Q: The target is a pentatricopeptide repeat-containing protein from Acer, possibly a single domain of it.

Target sequence: MYAESGEAESARKVFSDLKRKDTMAWTSMIIGLAMHGHGEEALSTFKRMQEDATVSPDQITYIGVLCACSHVGLVEKGQRHFTEMINVYGIEPTIEHYGCMVDLLSRAGYFEEAERLFRKQQQL

Starting minibinder: MTKEEQSRIFERELRILKREAREVERILRRIPYTLKTSRVDLQARLVRVMIENAEKSRKNGNLETAEKAVKFSKKAIKKVKRELRRL

The two are predicted to dock like this:
Amino acid sequence: MYAESGEAESARKVFSDLKRKDTMAWTSMIIGLAMHGHGEEALSTFKRMQEDATVSPDQITYIGVLCACSHVGLVEKGQRHFTEMINVYGIEPTIEHYGCMVDLLSRAGYFEEAERLFRKQQQL
Amino acid sequence: MTKEEQSRIFERELRILKREAREVERILRRIPYTLKTSRVDLQARLVRVMIENAEKSRKNGNLETAEKAVKFSKKAIKKVKRELRRL
Repeated sequence: MYAESGEAESARKVFSDLKRKDTMAWTSMIIGLAMHGHGEEALSTFKRMQEDATVSPDQITYIGVLCACSHVGLVEKGQRHFTEMINVYGIEPTIEHYGCMVDLLSRAGYFEEAERLFRKQQQL
Repeated sequence: MTKEEQSRIFERELRILKREAREVERILRRIPYTLKTSRVDLQARLVRVMIENAEKSRKNGNLETAEKAVKFSKKAIKKVKRELRRL
């Protein structure tokens, strides 16, 4: 139930909104937004996560990020995040990460590159 | 609503969701894995990831996160089932 803002209710909402989120909370929001067609909001959420020095993206976070890129059609950004995942965070790509990249490239019409990554995914 | 009732509802919803995800996975294993089917397979895998995240969040006491993950997963599994029928 929604209540109109009073100072006491605004204070409780601010505390709730400022509640520190752990990696799983950020990741759940990012994946959920991406899976439901809100890719740009998912990427905005990821940017806010990166600004929180108390948390770090993990392999599951990057599944959401790459899925978001695929739904929006951001090939270059998706490729940068895939490289960032490996080179900055030391995360080895999983079947799901390759799946997101295959989907991204396929939606964007890069079929030869999508096929190459698909074959690489099958070696896992 | 009591904490016991909330917990019971969550566990029931999670159990149903796991059953639906397992059924989808069973169907997908019977279909050759190809570029055409890979999108639906990916979406089913993402539902599995969210279910696991919901379980971990609940175990860690993050009930709000767990409930959100279940809600997203329920909507996602309906979409996966729809896409699976189109294969």

A: All structures and binding effects discussed here come from prediction rather than measurement.

Q: Is the L46P/N62D candidate worse at binding than the starting design?

A: Yes, it is predicted to be far worse. The binder's Leu46, in helix 2, lies against the target's Met35 and Cys67, and its loop residue Asn62 hydrogen-bonds to the target's Asp22. The candidate docks differently, with Pro46 against the target's Val102 and Phe118 and no lasting contact for Asp62. Proline disrupts helical hydrogen bonding, making it the likelier cause, though the mutations come together. The starting design remains the parent.

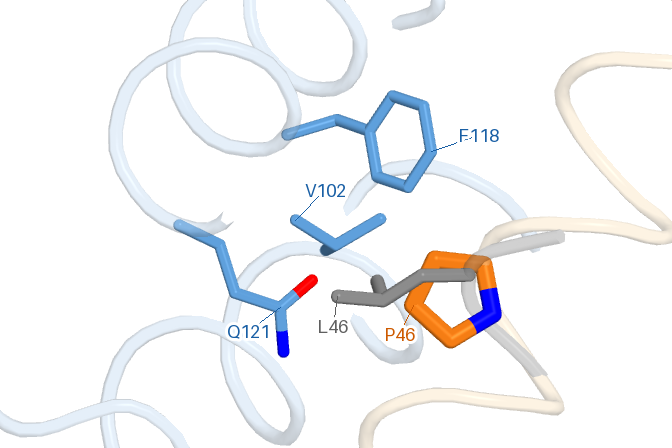
L46P near the target's Val102, Phe118 and Gln121, with the old binder overlaid on the new pose, the old side chain gray, the new one orange and target residues blue. Each close-up shows one of several predicted models, with close polar atoms joined by dashes; the text goes by what most predictions agree on, which may be fewer bonds.

Q: T34V/V47L: good or bad for binding?

A: Bad; predicted binding drops sharply. The binder's loop residue Thr34 grazes the target's Phe118, a contact Val34 does not hold. In helix 2, Leu47 leans more fully on the target's Met35 than Val47 does. But the pose shifts, parting the binder's Tyr33 from the target's Gln121 and its Leu35 from Phe118. The larger leucine may push the helix aside, although neither mutation is isolated.

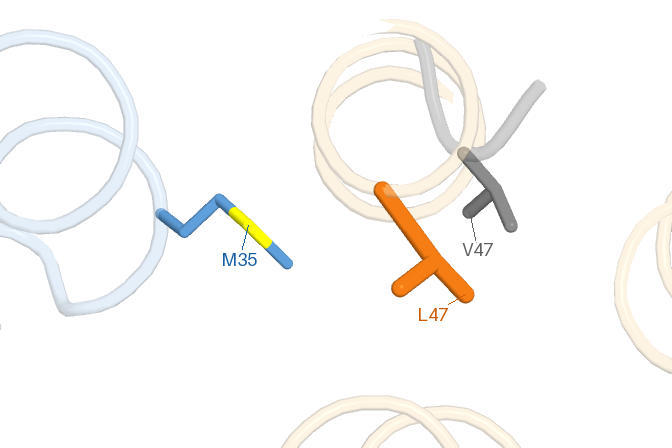
V47L beside the target's Met35.

Q: How does Q43D/A76I bind compared with the parent?

A: Much more weakly, the prediction says. Both binder positions face the target's Met35: Asp43 in helix 2 makes fuller contact than Gln43, and Ile76 in helix 3 keeps the contact of Ala76. Nearby, the binder's Leu42 loses the target's Gly99, and its Leu46 loses Cys67. A charge and a bulky branched side chain around one methionine may disturb how helix 2 sits.

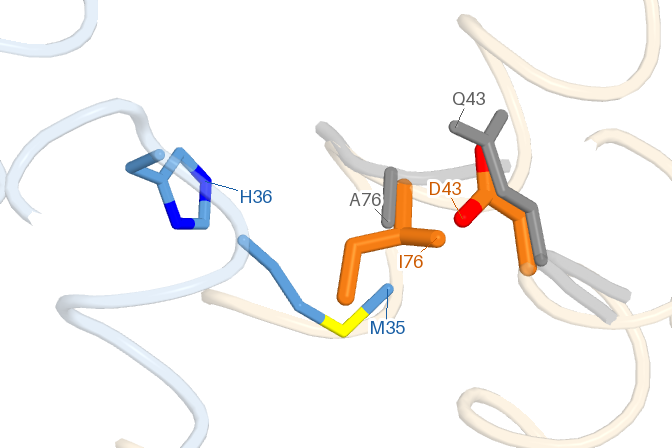
A76I and Q43D with the target's Met35 and His36.

Q: Does A76N push affinity up or down?

A: Down, as modelled. The binder's Asn76 touches the target's Met35 just as Ala76 does, so the contacts alone don't explain the loss. Asparagine is larger, more polar and less suited to a helix. Together with the isoleucine candidate, this suggests a snug spot that suits alanine.

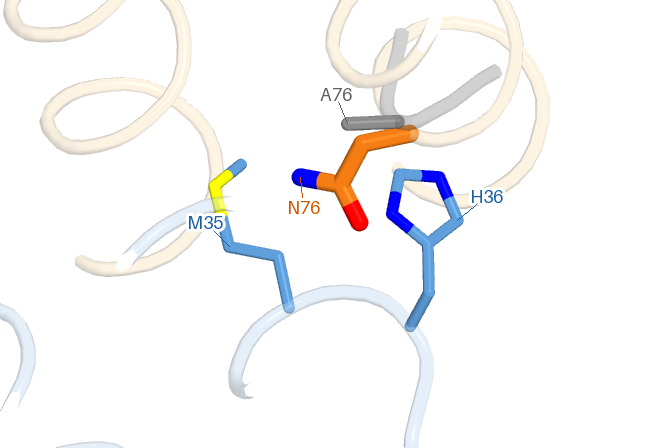
A76N next to the target's Met35 and His36.

Q: True or false: with Q43D alone, the binder holds the target less well than the parent does.

A: True, it is expected to bind less well. Asp43 again presses a carboxylate against the target's nonpolar Met35. The binder's Arg39 gains a hydrogen bond to the target's His71, but farther along helix 2, Asn53 loses its bonds to the target's Ser28 and Met24 backbone. The drop is smaller than with Q43D/A76I, implying that isoleucine adds a cost of its own.

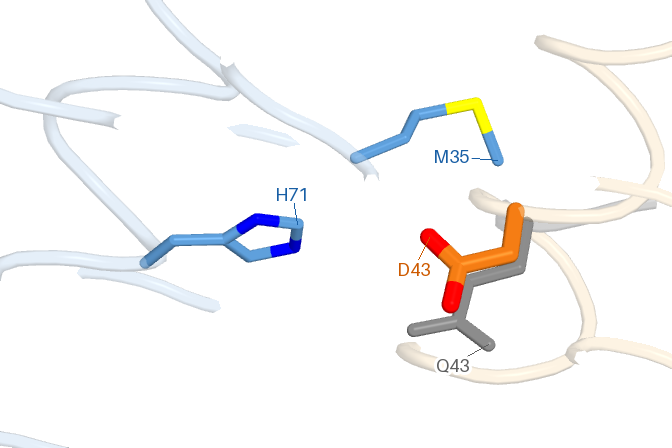
Q43D with the target's Met35 and His71.

Q: Does R39L weaken the interaction?

A: Yes, the predicted interaction is far weaker. The binder's Arg39, in helix 2, forms a salt bridge with the target's Asp103 while lying close to the target's Arg107. Leucine removes that like-charge pairing and still touches Asp103, but cannot pair with its charge. The salt bridge apparently outweighs any repulsion.

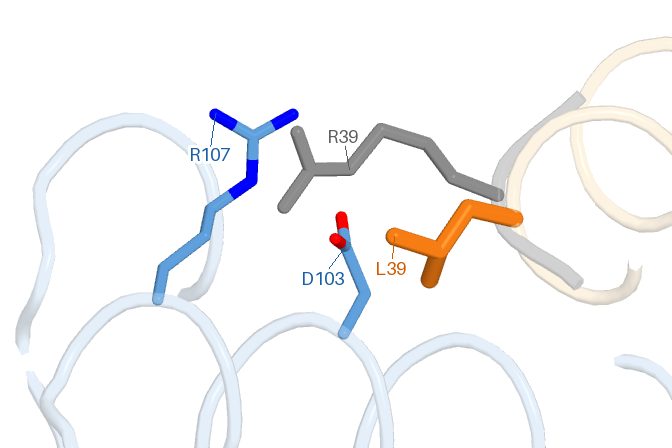
R39L with the target's Asp103 and Arg107.

Q: Is L35T a poorer binder than the parent?

A: Yes, much poorer by prediction. The binder's Leu35, early in helix 2, rests on the target's Phe118, whereas Thr35 finds no stable contact. The neighboring binder residue Tyr33 also loses the target's Gln121. A nonpolar side chain against the aromatic ring seems to secure this end of the interface, and threonine is probably too polar for the job.

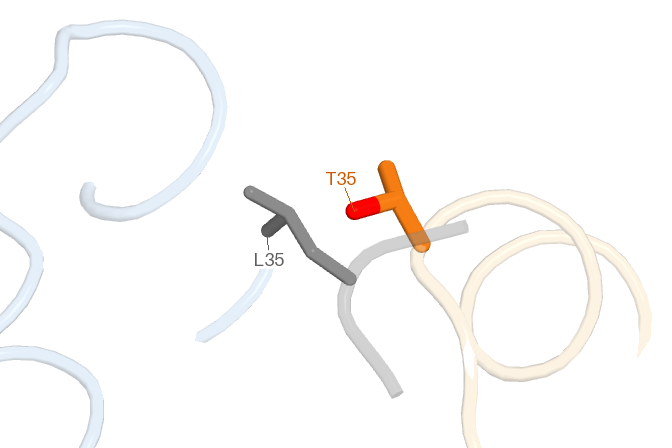
L35T, with the old binder overlaid on the new pose and no target residue near enough to draw.

Q: Is M50L good or bad for binding?

A: Good; computed affinity rises greatly. Leu50, in the binder's helix 2, meets the same target residues as methionine, Ser28 and Ile31. The binder's Phe72 gains contact with the target's Met29, while its Asn53 loses the hydrogen bond to the Met24 backbone. These small changes hardly explain so large a gain, but the more compact, less flexible leucine may let the helices settle better. This candidate becomes the parent.

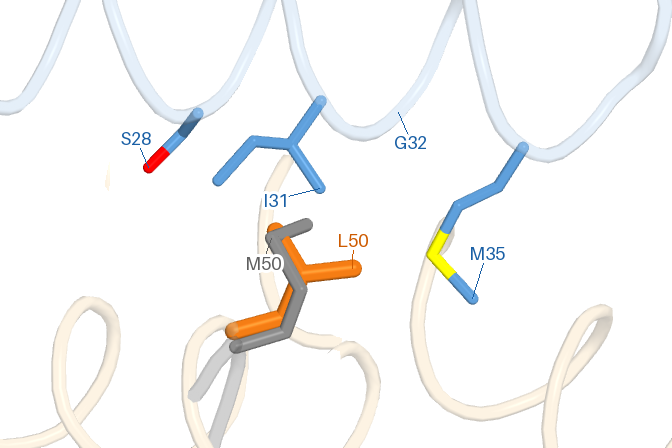
M50L among the target's Ser28, Ile31, Gly32 and Met35.

Q: Describe how F72T/K75Q binds relative to the new parent.

A: It is modelled as binding far more weakly. The binder's Phe72, in helix 3, covers the target's Met29, Gly32 and His36, and its Lys75 also lies along His36. Thr72 only skims the target's Ser28 and Gly32, and Gln75 scarcely reaches His36. Glycine leaves a hollow that a broad ring can fill, so losing phenylalanine is probably the larger part of this joint effect.

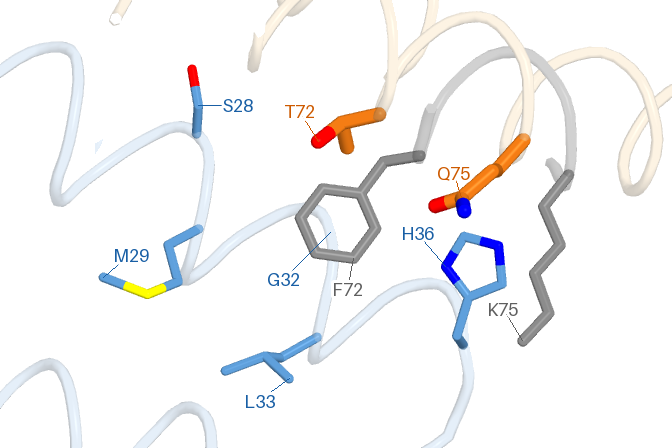
F72T and K75Q opposite the target's Ser28, Met29, Gly32, Leu33 and His36.

Q: Which way does L42I/F72K move affinity?

A: Far down in the prediction, which yields no reliable pose, so the new contacts are unknown. In the parent, the binder's Leu42 in helix 2 rests on the target's Glu96, Gly99 and Cys100. Isoleucine changes the shape there, while Lys72 replaces the ring over the target's Gly32 with a flexible, charged chain. Either could hurt, though both candidates lacking Phe72 fare badly.

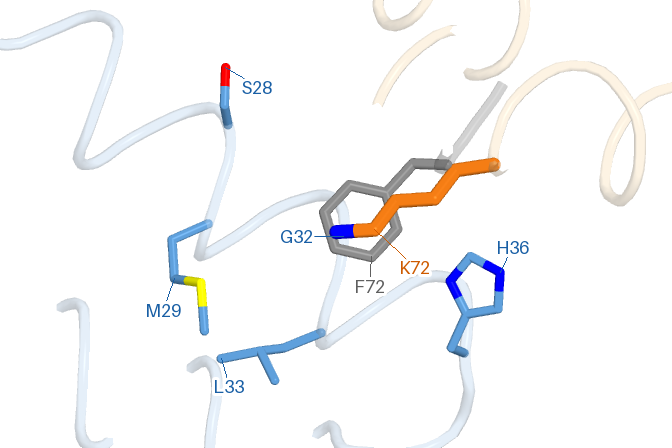
F72K with the target's Ser28, Met29, Gly32, Leu33 and His36.

Q: True or false: L50M/K75R no longer binds as well as the parent.

A: True; predicted binding is far weaker. The binder's Met50 keeps the target's Ile31 but not Ser28, and its Phe72 loses the target's Met29 again. Arg75 lies against the target's His36 as lysine does. Since M50L alone brings a large gain, reversing it could account for this drop, leaving the arginine's effect unclear.

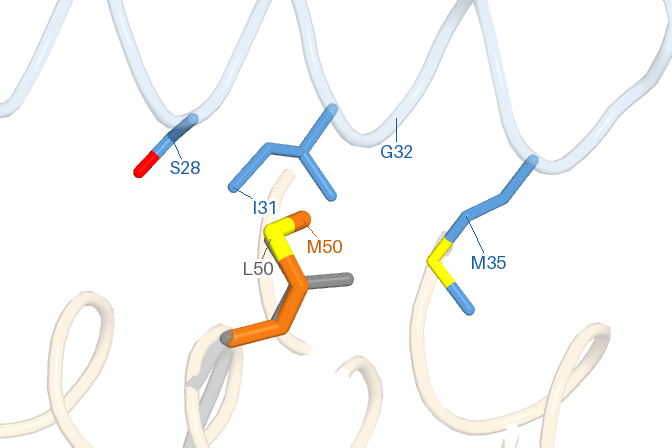
L50M with the target's Ser28, Ile31, Gly32 and Met35.

Q: Does K68I/K71L loosen the binder's hold?

A: No, the interaction is predicted to tighten. In the binder's helix 3, Lys68 touches only the target's Met29, and Lys71 has no regular partner. Ile68 nestles against the target's Val14, Phe15, Ser28 and Met29, while Leu71 reaches Ser10 and Ala11. The binder's Glu64 also picks up the target's Leu18, and its Asn53 hydrogen-bonds to Thr27. Replacing charges with hydrophobic side chains appears to extend the interface over a largely nonpolar patch, with the credit shared. Both mutations join M50L in the parent.

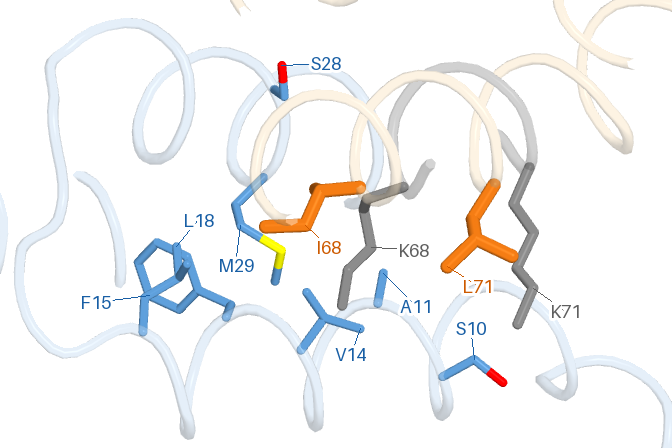
K68I and K71L against the target's Ser10, Ala11, Val14, Phe15, Leu18, Ser28 and Met29.

Q: Is Q43R/V47P worse at binding than this parent?

A: Yes, it is computed to be worse. The binder's Arg43 gives up glutamine's light touch on the target's Met35, while Pro47 moves closer to it. Despite some new contacts, the binder's Leu46 loses the target's Cys67, and its Asn53 loses the bond to Thr27. A mid-helix proline may distort helix 2, though the arginine could contribute.

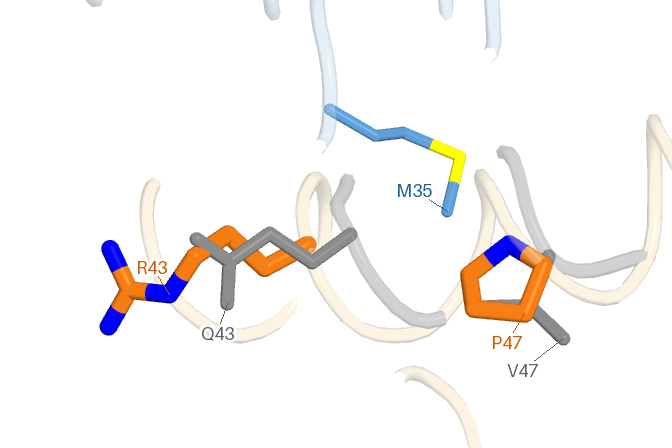
Q43R and V47P near the target's Met35.

Q: L35V/V49I: good idea or bad?

A: Neither; predicted binding holds about steady, and the parent stays. The binder's Val35 still rests on the target's Phe118. In helix 2, Ile49 trades valine's slight contact with the target's Ile31 and Ile60 for a firmer one with Ile63. Valine is about threonine's size, so the contrast with L35T suggests that nonpolar character matters more than length at position 35, although the parent differs and V49I could be compensating.

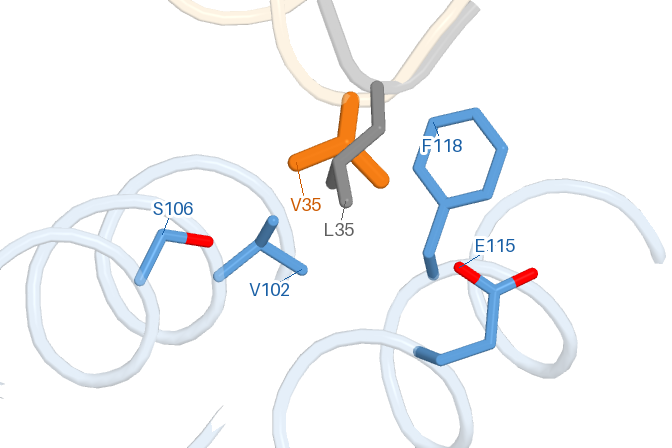
L35V with the target's Val102, Ser106, Glu115 and Phe118.

Q: How does S38Y/V49Y compare with the parent?

A: It is expected to bind about equally well. Both tyrosines replace lightly engaged residues in the binder's helix 2. Tyr38 lies against the target's Val102 and Phe118 and hydrogen-bonds to Asp103; Tyr49 meets the target's Ile60 and Ile63 and hydrogen-bonds to Glu96. Meanwhile the binder's Tyr33 leaves the target's Gln121, and its Arg39 leaves Arg107. Such rearrangements, or the cost of burying polar groups, may offset the added contacts. Neither mutation is kept.

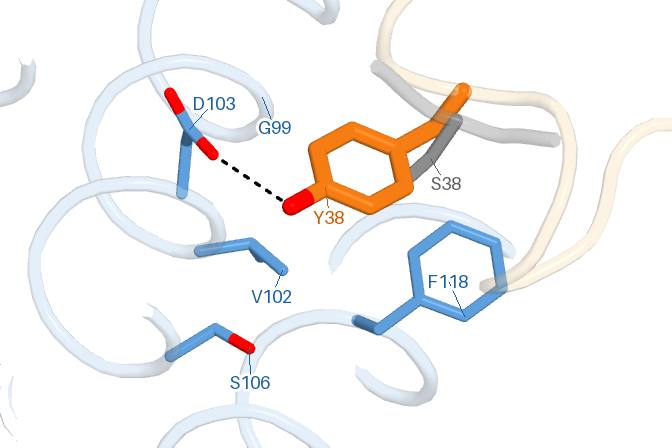
S38Y with the target's Gly99, Val102, Asp103, Ser106 and Phe118.

Q: Does N62D by itself send affinity up or down?

A: Neither, as far as the prediction shows, so the parent is unchanged. The binder's Asn62 hydrogen bond to the target's Asp22 gives way to neighboring negative charges, which water may screen at this loop. The tolerance points to proline as the main problem in L46P/N62D, albeit on a different parent.

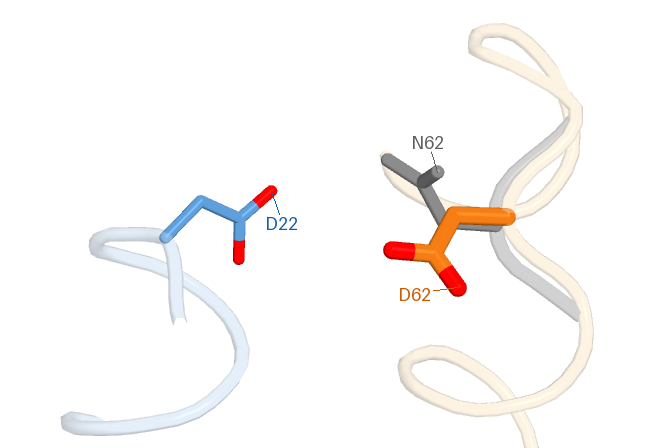
N62D beside the target's Asp22.

Q: True or false: Y33M/K56R binds less well than the parent.

A: False; modelled binding is about the same. In the binder's loop, Met33 keeps tyrosine's contact with the target's Phe118 but loses Gln121, hydrogen bond included. In helix 2, Arg56 lies against the target's Met24 as Lys56 does. The Gln121 bond therefore looks dispensable, so its loss probably explains little of the earlier drops. The parent stays.

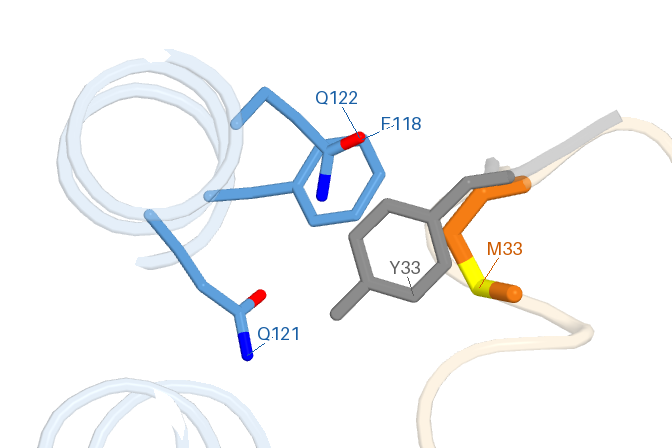
Y33M with the target's Phe118, Gln121 and Gln122.

Q: Does E64F/I68A weaken binding?

A: Yes, greatly, according to the prediction. In the binder's helix 3, Phe64 touches the target's Leu18 just as Glu64 does. Ala68 gives up isoleucine's contacts with the target's Val14, Phe15, Ser28 and Met29 and merely brushes Ala11. The emptied space is the likely cause, consistent with the gain from K68I/K71L, although E64F is not tested alone.

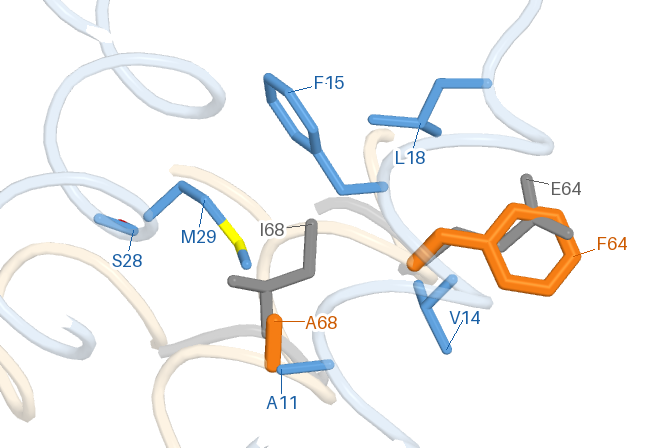
I68A and E64F with the target's Ala11, Val14, Phe15, Leu18, Ser28 and Met29.

Q: Which design is best overall?

A: The one carrying M50L/K68I/K71L. It is predicted to bind far better than the starting design, with a confidently modelled interface.

Final sequence: MTKEEQSRIFERELRILKREAREVERILRRIPYTLKTSRVDLQARLVRVLIENAEKSRKNGNLETAEIAVLFSKKAIKKVKRELRRL

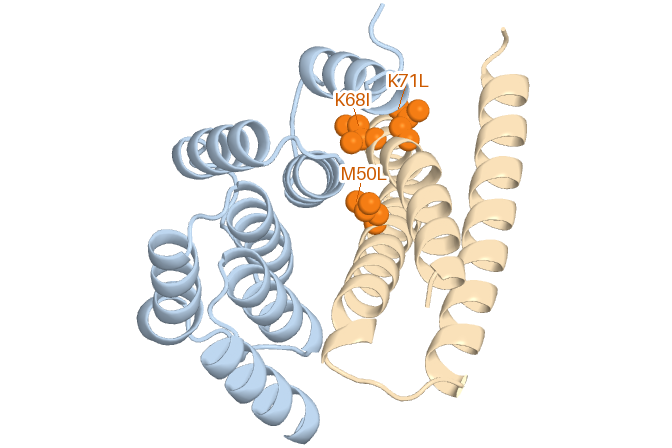
The whole final complex, with the target pale blue, the binder pale orange and side chains that differ from the start as orange spheres.

Q: What does this target want from a binder?

A: The predictions favor two intact helices presenting well-fitted nonpolar side chains. On the binder's helix 2, that means leucine or valine at 35 against the target's Phe118, and leucine rather than methionine at 50 against Ser28 and Ile31. Leu42 and Leu46 sit between them, though neither is tested alone. The best-supported polar contact is the binder's Arg39 salt bridge with the target's Asp103.

On helix 3, the predictions favor isoleucine at 68 and leucine at 71 over the target's Ala11, Val14 and Phe15 patch, phenylalanine at 72 over Gly32, and a small alanine at 76 beside Met35. Binder positions 33, 38, 49, 56 and 62 tolerate the changes tried, without predicted gain.

They disfavor proline in helix 2, charge at binder position 43, threonine at 35, larger residues at 76, and shrinking 68 or 72. Extra contact with the target's Met35 from positions 43 or 47 comes with weaker predicted binding each time, so fit appears to matter more than simply touching more of the target.